Binder edits against a CHRD domain-containing protein

The target was a CHRD domain-containing protein from Gammaproteobacteria.

Target sequence: MKLGRKLSLFVVTSTLLFSTITQAQEVFRARLSPMPTTPQTVATILGEGEVILTLNGNSLSVEGNFEGMSSAATGAHVHNGPPAQPGPVIHTLEVTQTTGGSVLGELTLTDEQVEALHNNEFYIQIHSESNPPGELRGWVFLRSHFDN

Starting binder sequence: QYDDNSPEFKKLLELAKRGEGLEKIALELAEKFSMATLNYIGFRLGKENPELAKKFLSILKRLAEKFPDKRYELAYESFKYYSEMAIKIAEEQ

Here is the predicted structure of the unmutated complex.
Amino acid sequence: MKLGRKLSLFVVTSTLLFSTITQAQEVFRARLSPMPTTPQTVATILGEGEVILTLNGNSLSVEGNFEGMSSAATGAHVHNGPPAQPGPVIHTLEVTQTTGGSVLGELTLTDEQVEALHNNEFYIQIHSESNPPGELRGWVFLRSHFDN
Amino acid sequence: QYDDNSPEFKKLLELAKRGEGLEKIALELAEKFSMATLNYIGFRLGKENPELAKKFLSILKRLAEKFPDKRYELAYESFKYYSEMAIKIAEEQ
């Protein structure tokens, strides 16, 4: 007599595995505009730009453009400061050293910096030859907040 | 740089709540204060008193239409950016 044979060959199909934890991407935008001016500086701070920031976990991809600056760009940064309140540099970005071009970065954020980004505490700033303290600036907000 | 207790911010809020001198205040902000101050006030008003922020924005728009000097257009556009973002953020909380 056959014994037992039929064991459960139940294959535990674990479907899976690993969670490929699909991290949701979040997209942010900054509109770059002339930095806050005084009557003495307003004529020399020109231009505009747009920067899209895509967050995936702790990875931040930065891609933007600018145009119409009064002189060639010399550097670009991410700063951490409450909305409309300046703060320290936290990352350096690459910038085309012309009066108009690209601003780019691939950044790794700390958990605190991710929290700051969600609290609208990042801003982008571009510096120029004529305006070493900066010429273009914009605070970063969720891209969906710009929709009509 | 302003904070919540600055005498200039408190004076602005008090006059604005009475609806008096809003155009004069907006003109002074566009002419005399740094745009960092204007941007901060725009964000704070947009968050705490959206209707006042909208009134200031319409006055700043009218000043930008009236005066050809670029600083009025910049003041309007800058206040708009921060006040409207603040309004959106406050509406979602």

All structures and binding effects described here were computed, not measured.

The first candidate changed binder Tyr2 to Asp and Met85 to Ala. Tyr2, in a loop, had no lasting contact, while Met85, in helix 5, lay against target Phe141, His145 and Phe146. Predicted affinity improved, and this became the running best. Ala85 kept both phenylalanines, and binder Tyr81 reached target Arg29, although some contacts elsewhere were lost. A smaller side chain may have let the helix settle closer, but the edits were not tested separately.

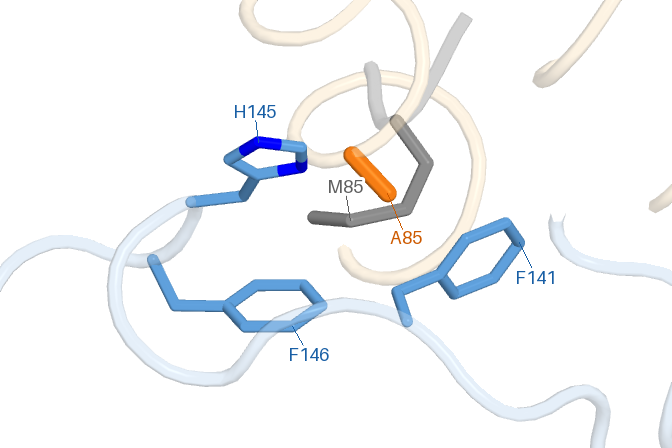
Met85 to Ala, with the old side chain in gray, the new one in orange, and target Phe141, His145 and Phe146 in blue. Only one of the repeated predictions is pictured each time, with dashes for its possible hydrogen bonds; a bond that most other predictions lack is treated as absent in the text.

The next candidate changed binder Phe43 to Trp and Lys70 to Met. Phe43, in helix 3, touched target Pro83 and Phe141. Lys70, in helix 5, hydrogen-bonded to the backbone of target Leu46 and formed a salt bridge with Glu48. The variant was expected to bind far more weakly than the running best and was dropped. Trp43 kept the same partners, but Met70 made no stable contact and the binder shifted. Either the lost polar links or the bulkier ring could have been responsible.

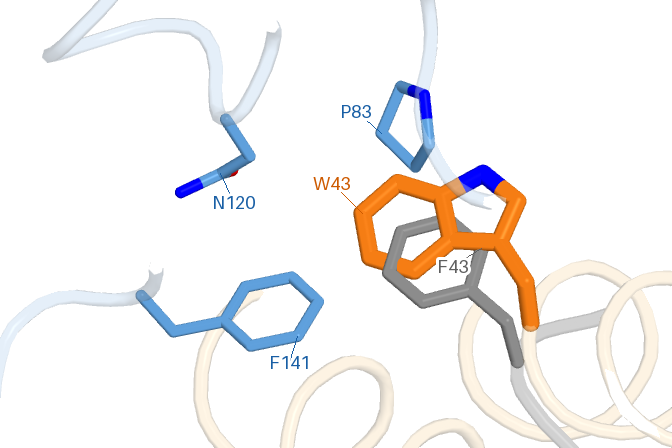
Phe43 to Trp, beside target Pro83, Asn120 and Phe141.

In binder helix 5, Glu73 to Arg was paired with Glu77 to Asp. Glu73 had no regular partner, and Glu77 rested against target Arg31. With these edits, the binder was predicted to bind better, and both entered the running best. Arg73 formed a salt bridge with target Glu48, and Asp77 with target Arg31. Matching these opposite charges probably helped, even though each new residue also sat near a like charge.

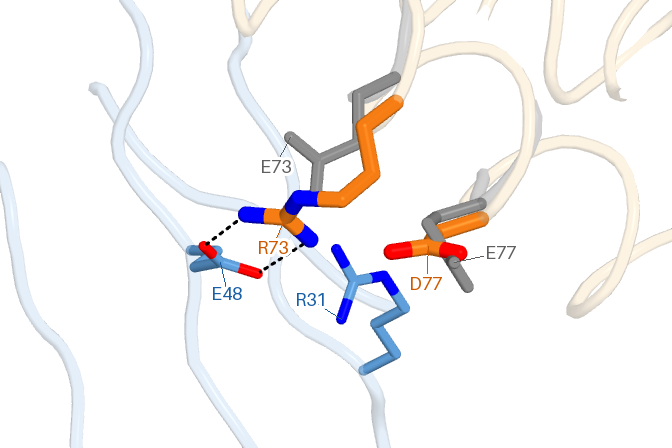
Glu77 to Asp and Glu73 to Arg, with target Arg31 and Glu48.

Further along that helix came Ile89 to Asn and Glu92 to Leu. Ile89 touched target Phe141, and Glu92 hydrogen-bonded to target His145. Computed affinity was about unchanged, so the running best stayed. Asn89 hydrogen-bonded to target Asn120 and His145, while Leu92 simply leaned on the histidine. The new bonds may have offset the interactions given up.

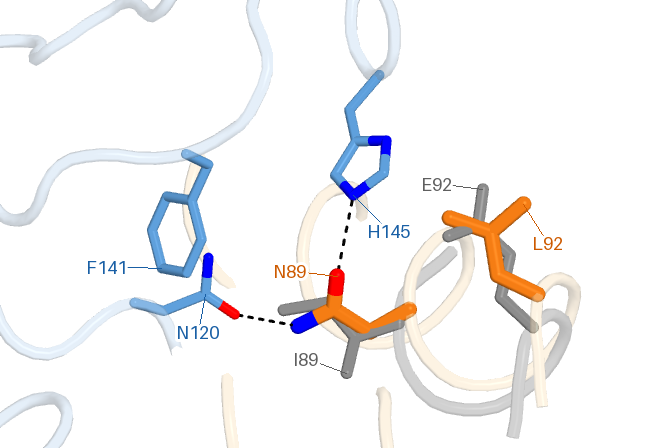
Ile89 to Asn and Glu92 to Leu, near target Asn120, Phe141 and His145.

Another candidate changed binder Asp4 to Phe and Leu74 to Lys. The loop residue Asp4 grazed target Ala84 and Pro86, while Leu74, in helix 5, sat against target Pro34, Leu46 and Glu48. Weaker binding than the running best was predicted, and neither edit was kept. Phe4 met target Gln85, and Lys74 bonded to the backbone of target Leu46, but binder Lys70 lost its hydrogen bond and salt bridge. The new lysine may have competed with Lys70 while bringing charge onto a largely nonpolar patch.

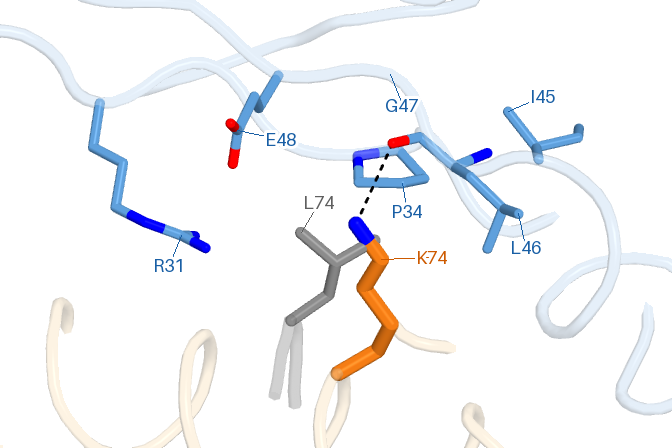
Leu74 to Lys, with target residues including Pro34, Leu46 and Glu48.

Binder Tyr82 to Lys and Glu92 to Ile followed, both in helix 5. Tyr82 lay against target Trp139 and Phe141 and bonded to the tryptophan's backbone, while Glu92 bonded to target His145. The edited binder was modelled as binding worse and was set aside. Lys82 still touched both rings, but both hydrogen bonds disappeared, and binder helix 3 lost contacts with target Pro83, Ala84 and Gln85. A flexible, charged chain was plausibly a poor substitute for tyrosine on this aromatic surface.

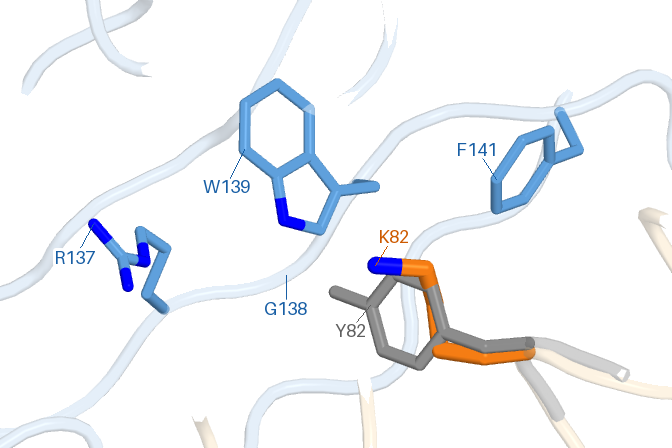
Tyr82 to Lys, alongside target Arg137, Gly138, Trp139 and Phe141.

The next edits in helix 5 were Arg71 to Gln and Lys88 to Phe. Arg71 touched target Ala43, and Lys88 touched target His145. Predicted affinity fell sharply, and the running best stood. The variant could not be placed reliably on the target, so its contacts offered no explanation.

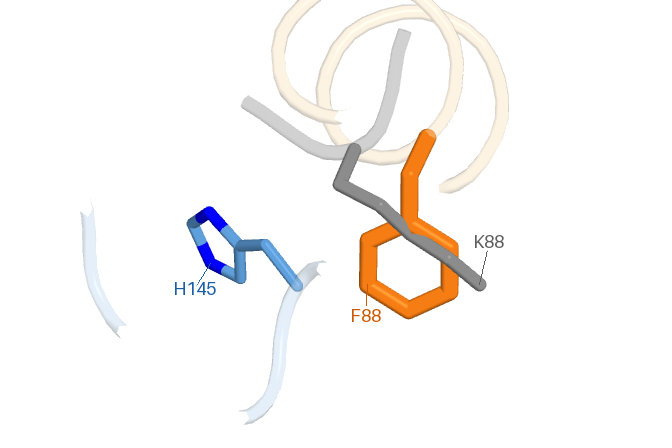
Lys88 to Phe near target His145, with the variant overlaid on the earlier design's pose.

Binder Asp2 to Tyr and Asp77 to Glu restored two starting residues. Asp2 had no persistent contact, and Asp77 formed a salt bridge with target Arg31. The variant was expected to bind on par with the running best and was not adopted. Tyr2 found no partner, and Glu77 touched the arginine without the bridge. That bridge therefore seemed dispensable, which suggested, without proving, that binder Arg73 had mattered more in the earlier gain.

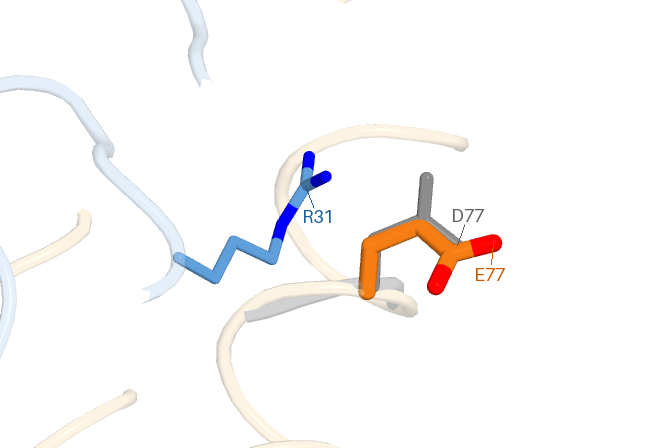
Asp77 to Glu, next to target Arg31.

Binder Lys32 to Gly was then combined with Ala85 to Val. Lys32, in helix 2, brushed target Pro39 and Val42, and Ala85 touched target Phe141 and Phe146. With both edits, the binder was predicted to bind about equally well, and neither was retained. Gly32 still skimmed target Val42, and Val85 kept both phenylalanines. Position 85 apparently had room for a modest branched side chain.

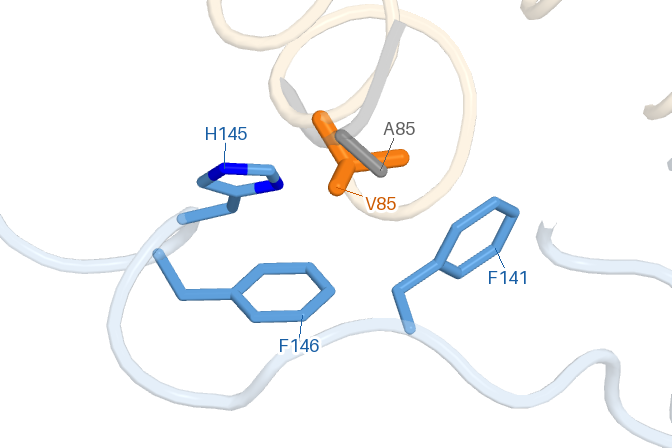
Ala85 to Val, facing target Phe141, His145 and Phe146.

The following candidate changed binder Phe33 to Asn and Glu92 to Ser. Phe33, in a loop, made only glancing contact with target Thr37 and Val42, while Glu92 bonded to target His145. Computed affinity rose, giving a new running best. Asn33 settled against target Thr37 and Val42 and hydrogen-bonded to the backbone of Val42 and Ile45. Binder Arg71 gained contact with target Leu46, and Ser92 had no steady partner. The likeliest explanation was that a small amide could pair with backbone groups as a phenyl ring could not.

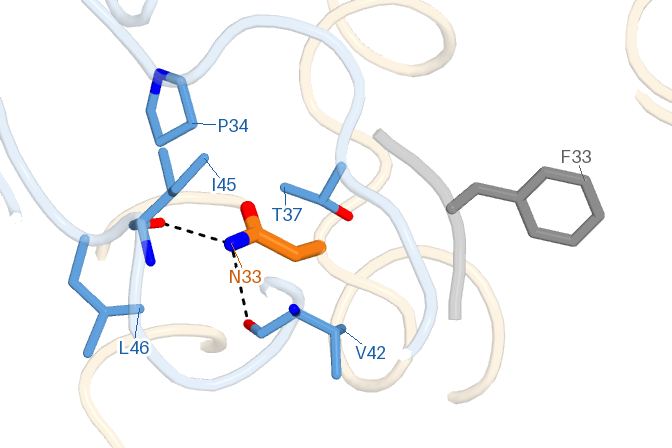
Phe33 to Asn near target Thr37, Val42 and Ile45, with the old binder overlaid on the new pose.

Next came binder Asp2 to Tyr and Ser92 to Glu, where neither old residue held a lasting contact. Binding was expected to roughly match the running best, which was retained. Tyr2 touched target Pro86, and Glu92 regained its bond to target His145. These peripheral contacts seemed to add little, supporting binder Asn33 as the probable source of the preceding gain.

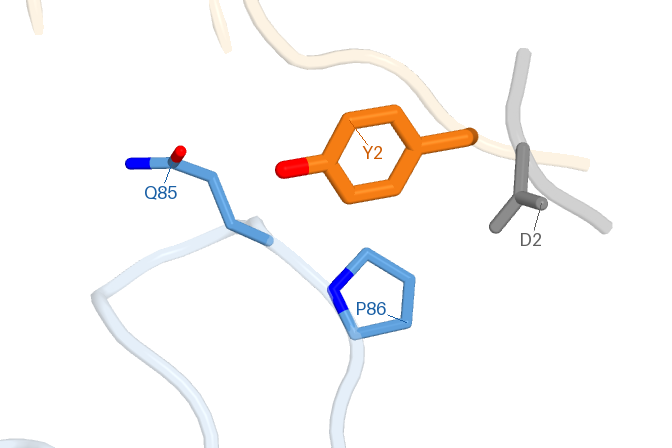
Asp2 to Tyr, beside target Gln85 and Pro86.

In binder helix 5, Tyr81 to Pro accompanied Ile89 to Ser. Tyr81 hydrogen-bonded to the target backbone at Arg29, Arg31 and Trp139, and nestled among target Arg29, Ala30, Arg31, Phe141 and Phe146. Ile89 touched target Phe141 and His145. So edited, the binder was predicted to bind far worse and was discarded. Pro81 kept only nonbonded contact with target Arg31 and Phe146, and Ser89 scarcely reached target His145. Losing the tyrosine's network was probably costly, and proline may also have strained the helix.

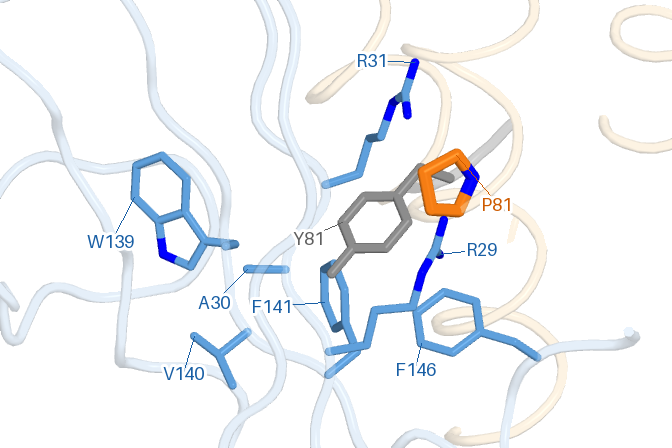
Tyr81 to Pro, among target residues including Arg29, Arg31, Trp139, Phe141 and Phe146.

Another candidate changed binder Asp4 to Ser and Tyr81 to Lys. Asp4 lightly touched target Ala84, Gln85 and Pro86, and Tyr81 held the network just described. Modelled affinity dropped steeply, leaving the running best in place. Ser4 grazed target Pro86, while Lys81 lost the network and sat near the like charge of target Arg29. The binder shifted, and its Asn33 lost hold of target Thr37 and Val42. Since lysine suits helices, the missing tyrosine seemed the common cause in both position 81 variants.

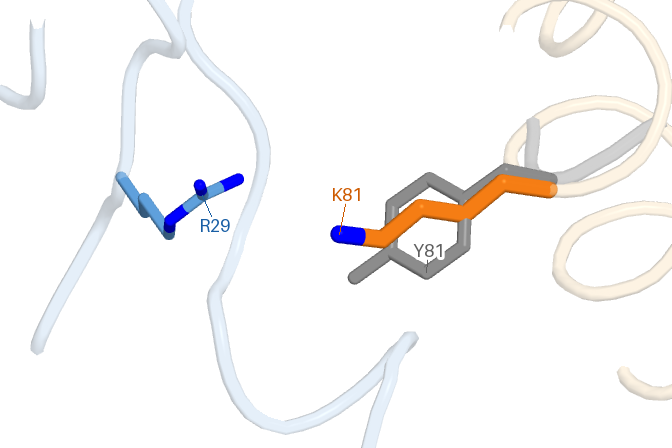
Tyr81 to Lys near target Arg29, with the old binder overlaid on the new pose.

Binder Gln1 to Glu was paired with Asn39 to Leu. The terminal Gln1 brushed target Pro86, and Asn39, in helix 3, just reached target Ser33 and Ala84. The variant was predicted to bind about as well as the running best and was not carried forward. Glu1 had no stable contact, while Leu39 rested on target Ala84 and Trp139. The contacts did not explain why this added nonpolar packing brought no gain.

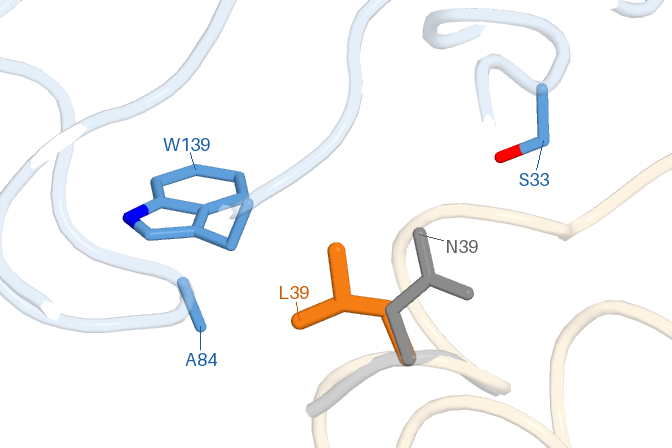
Asn39 to Leu, with target Ser33, Ala84 and Trp139.

Binder Arg71 to Val was tried with Ala85 to Tyr. Arg71 lay against target Leu46, and Ala85 against target Phe141 and Phe146. With these edits, the binder was expected to bind far worse, and neither was kept. Val71 lost its contact, while Tyr85 touched the same rings as alanine had. Tyrosine may have been too bulky there, but both candidates that replaced Arg71 fared very poorly, so the cause remained unresolved.

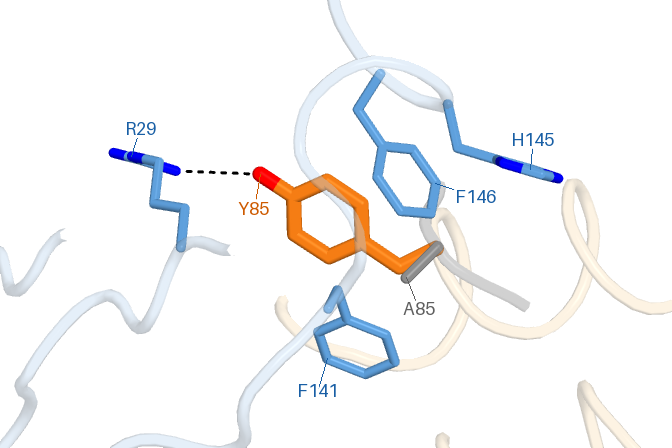
Ala85 to Tyr, near target Arg29, Phe141, His145 and Phe146.

The best design overall carried Tyr2 to Asp, Phe33 to Asn, Glu73 to Arg, Glu77 to Asp, Met85 to Ala and Glu92 to Ser. It was predicted to bind far better than the start, with a confidently modelled interface.

Final binder sequence: QDDDNSPEFKKLLELAKRGEGLEKIALELAEKNSMATLNYIGFRLGKENPELAKKFLSILKRLAEKFPDKRYRLAYDSFKYYSEAAIKIAESQ

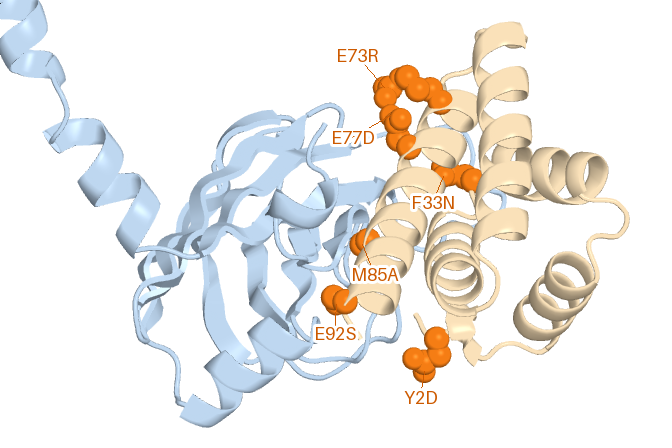
The final complex, with the target in pale blue, the binder in pale orange, and side chains that differ from the start as orange spheres.

The predictions favored a binder anchored by helix 5, although paired edits left each position's role an inference. Binder Tyr81 and Tyr82 supplied aromatic packing and backbone hydrogen bonds along the target strands bearing Arg31 and Trp139. A small nonpolar residue at binder position 85, Ala or Val, suited target Phe141 and Phe146. Around target Leu46 and Glu48, the favored binder offered nonpolar Leu74 and positive Lys70, Arg71 and Arg73, while its Asn33 bonded to the nearby loop backbone. Either acidic residue served at binder position 77, and positions 1, 2, 32, 39, 89 and 92 tolerated at least some change.

The predictions argued against replacing either anchoring tyrosine, putting lysine at binder position 74, or placing a large ring at 85. They also favored keeping binder Phe43, Lys70, Arg71 and Lys88, each of which was replaced only in candidates with large predicted losses.